User: The target is the uncharacterized 14.6 kDa protein in the sodA1 3' region of Leptolyngbya boryana.

Target sequence: MQTLAQMDILVVDDDPDTRDLLRFMLEDEGAIVTVAPNAKEALSLLERELPKLLVSDVAMPEMDGFELIGRVRELPKGETLPAIALTAYAREEDRQAALRSGFNDYLTKPVDPLELIRLVQQYCLAFPPDA

Starting minibinder: STVRITVRFEGDDPEQLRQAVEWILTIARRLGLDVEVRVEGDTVTIEVRGLSPRQATAIAAYVRMIARELGLEVRVEVRTD

Reply: Every structure and change in binding described here is predicted, not measured.

User: Binder R54 touches target F24 and pairs with E27, while binder R68 pairs with target D15 and D17. With R to Y at both positions, would binding get stronger?

Reply: No, it is predicted to weaken sharply. No reliable pose emerges, probably because neutral tyrosines cannot replace those salt bridges. The starting design remains our reference.

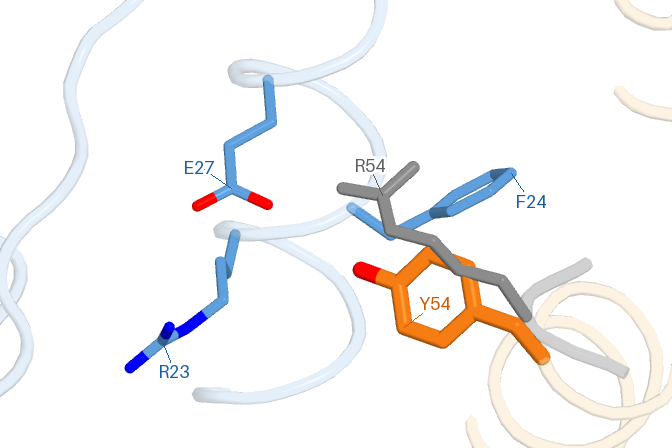
R to Y at position 54, with the old side chain gray, the new one orange, and target R23, F24 and E27 blue. Dashes in these pictures mark polar contacts in a single prediction; the text follows the consensus of the predictions, so the two can differ.

User: Binder L31 grazes target F24, and binder M65 touches target L21, P110 and V111. What do L to F at position 31 and M to I at position 65 do?

Reply: They greatly tighten the predicted interaction, giving a new reference. F31 lies against target F24 and M25, and I65 against target D17, T18 and L21. Better hydrophobic fit is plausible, though neither mutation can be credited alone.

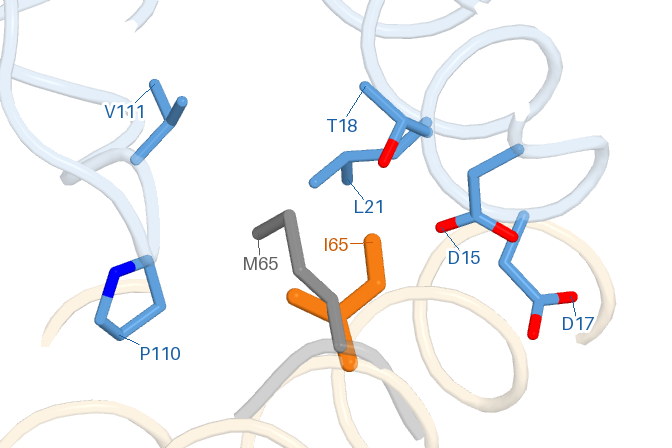
M to I at position 65, with target D17, T18, L21, P110 and V111.

User: Binder W23 rests on target P110, and binder R54 meets target F24 and E27. Suppose we introduce W to L at position 23 and R to Y at position 54?

Reply: Predicted binding changes little, so neither is kept. L23 touches target P110 and D112, while Y54 retains target F24 and hydrogen-bonds to E27. This tolerance suggests that losing binder R68 was the main problem in round one.

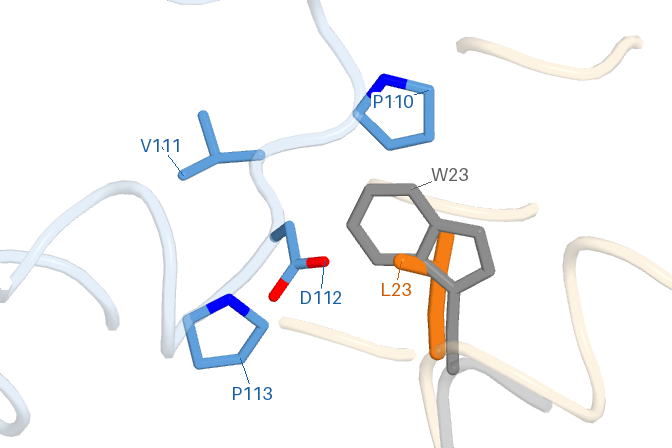
W to L at position 23, with target P110 through P113.

User: Binder W23 touches target P110, and binder A58 target F24. How do W to M at position 23 and A to R at position 58 change binding?

Reply: They severely erode predicted binding and are dropped. No dependable pose remains; arginine may be too bulky where alanine sits against the ring.

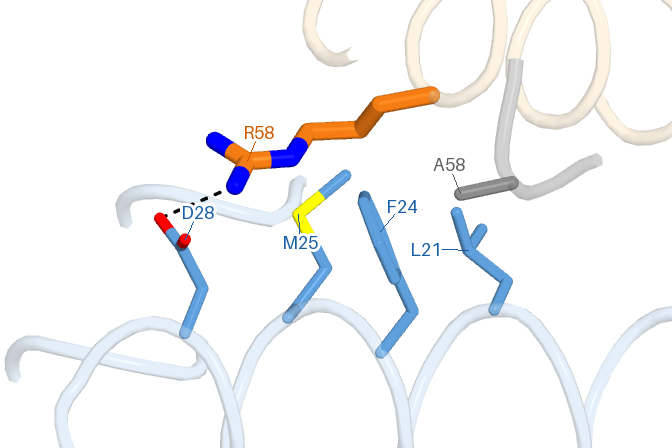
A to R at position 58, with target L21, F24, M25 and D28.

User: Binder T26 brushes target L114, while binder R79, on a strand, has no steady contact. Would T to R at position 26 and R to E at position 79 strengthen binding?

Reply: Yes, predicted binding strengthens, and this becomes the reference. R26 forms a salt bridge with target D112, the likelier explanation since binder E79 gains no lasting contact.

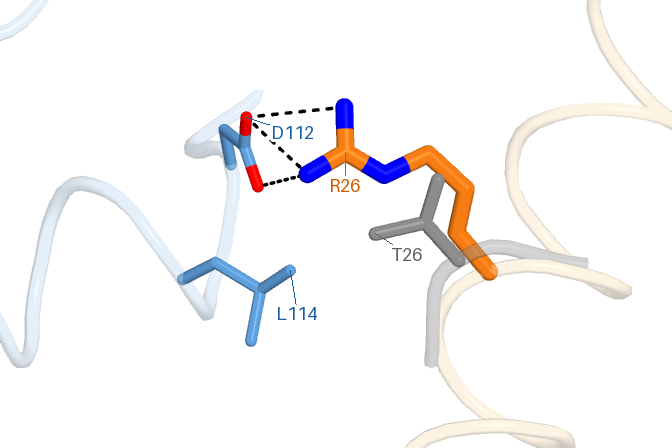
T to R at position 26, with target D112 and L114.

User: Binder R54 and A58 both touch target F24, and R54 pairs with target E27. Say what R to Y at position 54 and A to V at position 58 do.

Reply: They greatly loosen the modelled interaction and are discarded. Y54 loses the salt bridge, V58 touches target L21 and F24, and binder Q55 leaves that ring. Since Y54 was tolerated earlier, crowding by valine is the suspected cause.

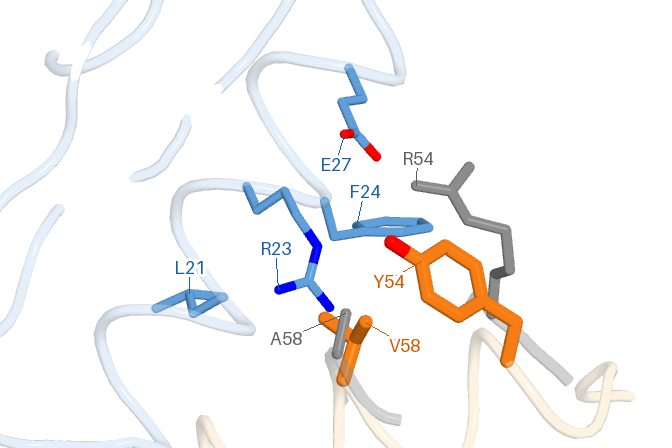
R to Y at position 54 and A to V at position 58, with target L21, F24 and E27.

User: Binder F31 touches target F24 and M25; binder T57 and E69 touch target D20 and P110, respectively. Suppose we make F to Y at position 31, T to K at position 57 and E to Y at position 69?

Reply: Little change is expected, and the reference stands. Y31 adds target D28, K57 pairs with target D20, and Y69 retains target P110. Losses may offset the gains: binder I65 leaves target T18 and L21, and binder Y62 loses its hydrogen bond to target V111's backbone.

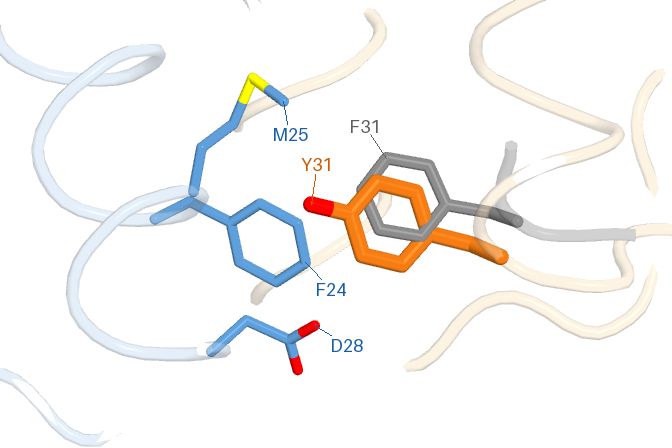
F to Y at position 31, with target F24, M25 and D28.

User: Binder I27 touches target P113, and binder F31 target F24 and M25. Explain how I to F at position 27 and F to L at position 31 affect binding.

Reply: They leave predicted binding about as is and are not kept. F27 spans target L21, F24, M25 and P113, while L31 gives up target M25. Moving the ring along the first helix may simply redistribute packing.

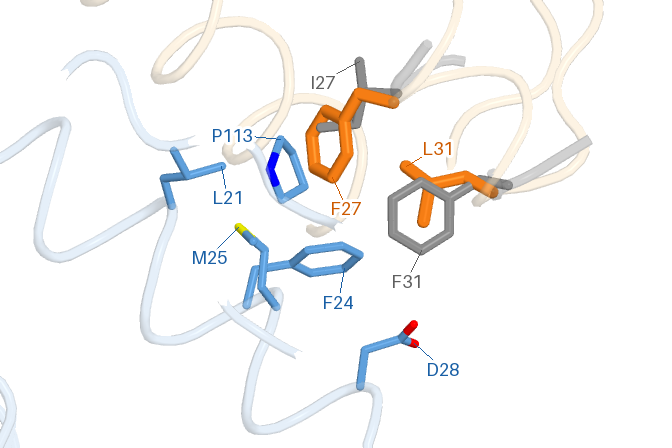
I to F at position 27 and F to L at position 31, with target L21, F24, M25 and P113.

User: Binder F31 and Q55 share target F24, F31 also meets target M25, and binder E69 touches target P110. Would F to L at position 31, Q to E at position 55 and E to Y at position 69 strengthen binding?

Reply: No, computed binding stays about the same, so the reference holds. L31 and E55 touch target F24, and Y69 target P110, perhaps merely preserving existing packing.

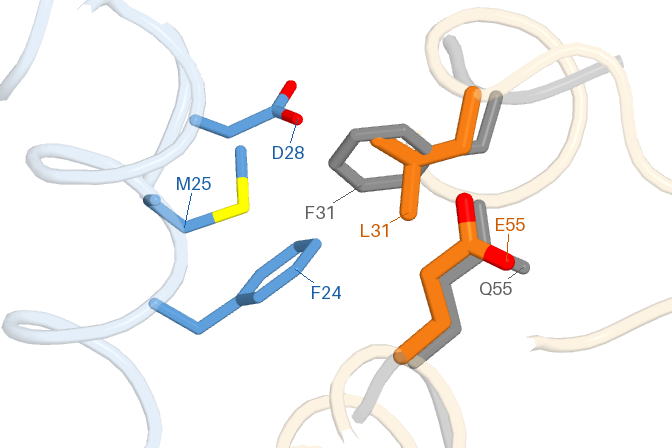
F to L at position 31 and Q to E at position 55, with target F24, M25 and D28.

User: Binder F31 still meets target F24 and M25, T57 target D20, and E69 target P110. What do F to L at position 31, T to K at position 57 and E to Y at position 69 do?

Reply: They tighten the predicted interaction, and all carry forward. L31 touches target F24 and Y69 target P110, while K57 only skims target D20. These contacts do not explain the gain, but comparison with round seven favors leucine over tyrosine at position 31.

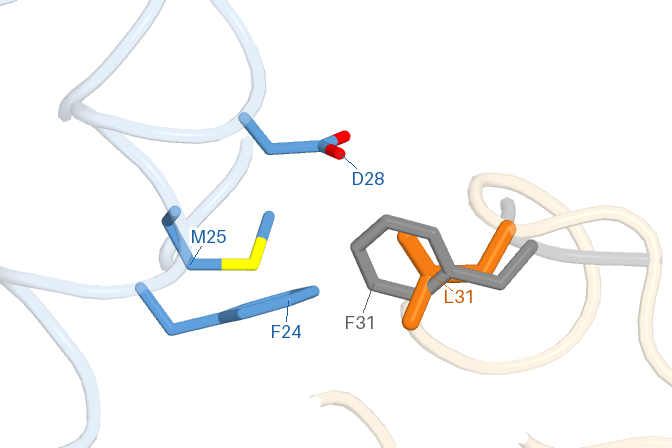
F to L at position 31, with target F24, M25 and D28.

User: Binder A58 sits against target F24. What would happen with A to D at position 58?

Reply: Binding is expected to weaken drastically, so alanine stays. There is no trustworthy pose, plausibly because burying a charge against a hydrophobic ring is costly.

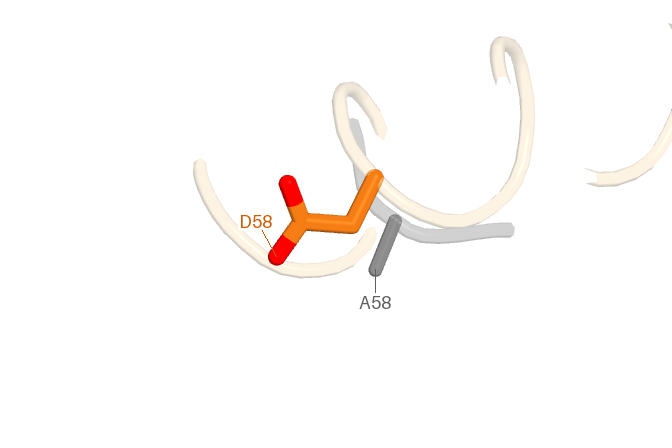
A to D at position 58, with the old binder overlaid on the new pose and no target residue close enough to draw.

User: Binder V63 makes no consistent target contact. How does V to I at position 63 change binding?

Reply: Predicted binding is essentially unchanged, and valine stays. I63 also lacks steady contact, so its extra carbon probably offers the target nothing.

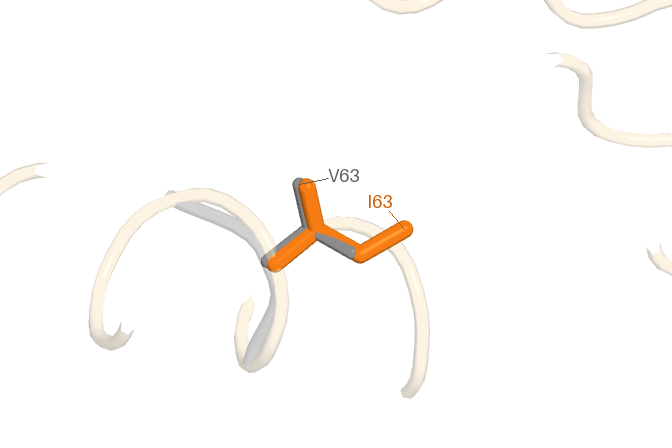
V to I at position 63, with no target residue near enough to show.

User: Binder Q55 touches target F24. Would Q to A at position 55 strengthen binding?

Reply: Yes, slightly, in the prediction, making this the reference. A55 still touches target F24, suggesting that a methyl group suffices without the flexible polar chain.

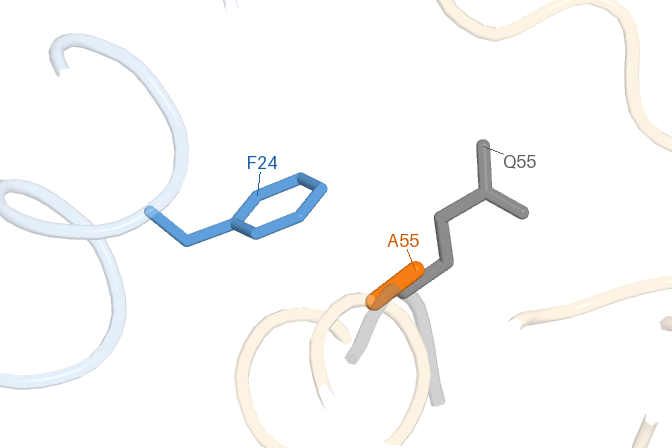
Q to A at position 55, with target F24.

User: Binder R30 pairs with target E29 and touches L114. Say what R to Y at position 30 does.

Reply: Nothing notable; the modelled interaction holds, and arginine stays. Y30 hydrogen-bonds to target E29 and touches M25 and L114, perhaps compensating for the lost salt bridge.

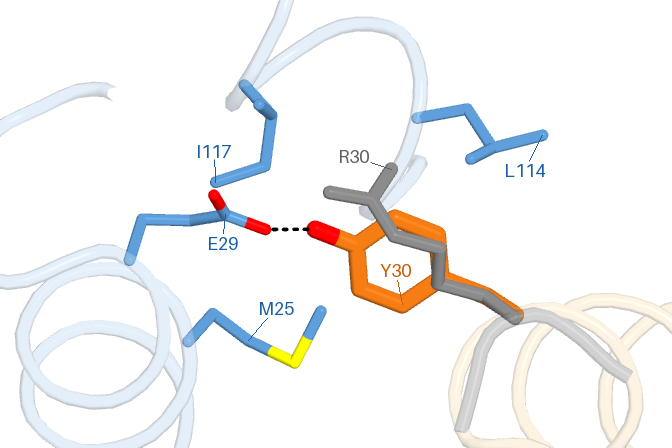
R to Y at position 30, with target M25, E29, L114 and I117.

User: Binder Q19 has no stable contact, and binder A55 touches target F24. Suppose we introduce Q to Y at position 19 and A to Q at position 55?

Reply: Predicted binding weakens, so neither is kept. Y19 finds no steady partner, and Q55 retains target F24. Undoing alanine's small benefit may contribute, but the contacts offer no clear explanation.

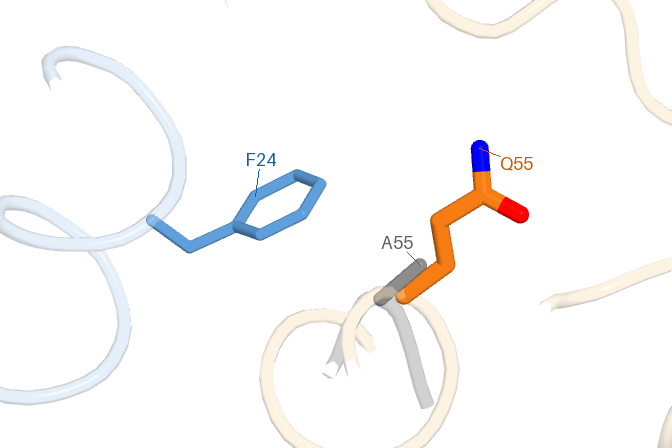
A to Q at position 55, with target F24.

User: Binder I65 touches target D17 and T18. How does I to L at position 65 change binding?

Reply: It erodes predicted binding, so isoleucine stays. L65 keeps target D17 but loses T18, suggesting that branching near the backbone fits better here.

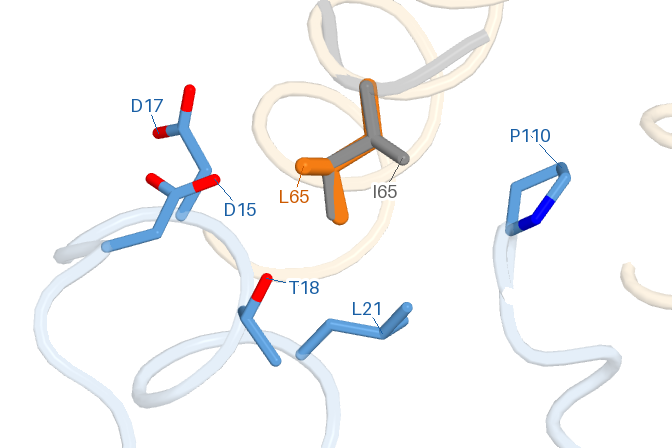
I to L at position 65, with target D15, D17, T18, L21 and P110.

User: Binder R30 meets target E29 and L114, and binder A55 target F24. Would R to F at position 30 and A to Q at position 55 strengthen binding?

Reply: No, predicted binding stays about level, and the reference remains. F30 touches target P113, L114 and I117, while Q55 retains target F24. Hydrophobic packing may substitute for the salt bridge.

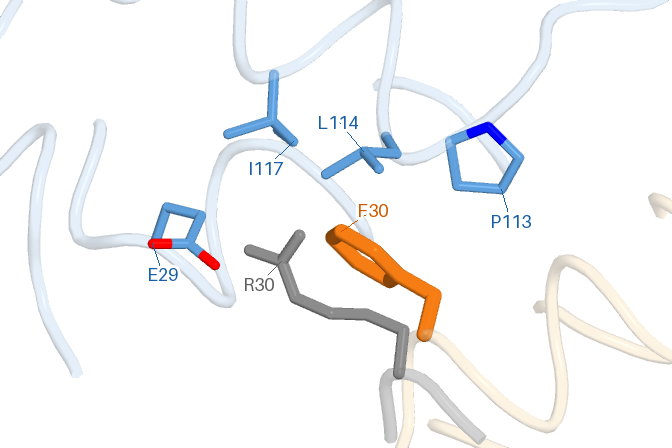
R to F at position 30, with target E29, P113, L114 and I117.

User: Which design comes out best?

Reply: The round thirteen design, predicted to bind far better than the start. It carries the new residues R26, A55, K57, I65, Y69 and E79, with position 31 back to leucine.

Final sequence: STVRITVRFEGDDPEQLRQAVEWILRIARRLGLDVEVRVEGDTVTIEVRGLSPRAAKAIAAYVRIIARYLGLEVRVEVETD

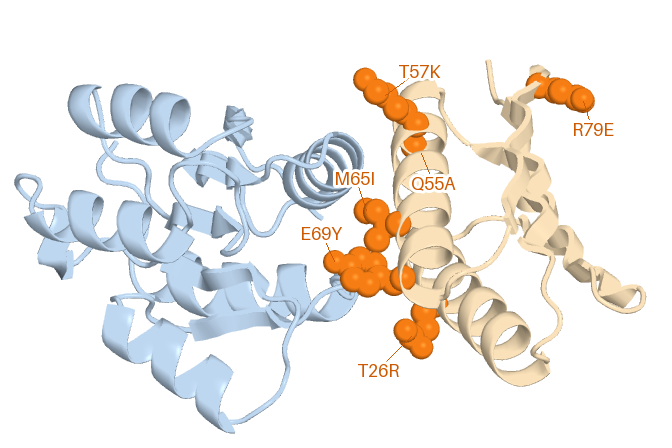
The final complex, with the target pale blue, the binder pale orange and side chains differing from the start as orange spheres.

User: What does this target want from a binder?

Reply: The predictions favor two helices offering hydrophobic packing bordered by positive charge. Binder I27, L31 and Y62 cover target L21, F24, M25 and P113, while binder W23 and Y69 rest on target P110. Binder R64 and R68 engage the target's acidic D15 and D17 patch. Salt bridges from binder R30 and R54 appear replaceable, and that from R26 does not persist in the final model.

On the binder, the predictions prefer alanine at 58, isoleucine over leucine at 65 and, slightly, alanine at 55. They argue against bulk or charge at 58 and, less directly, against giving up R68.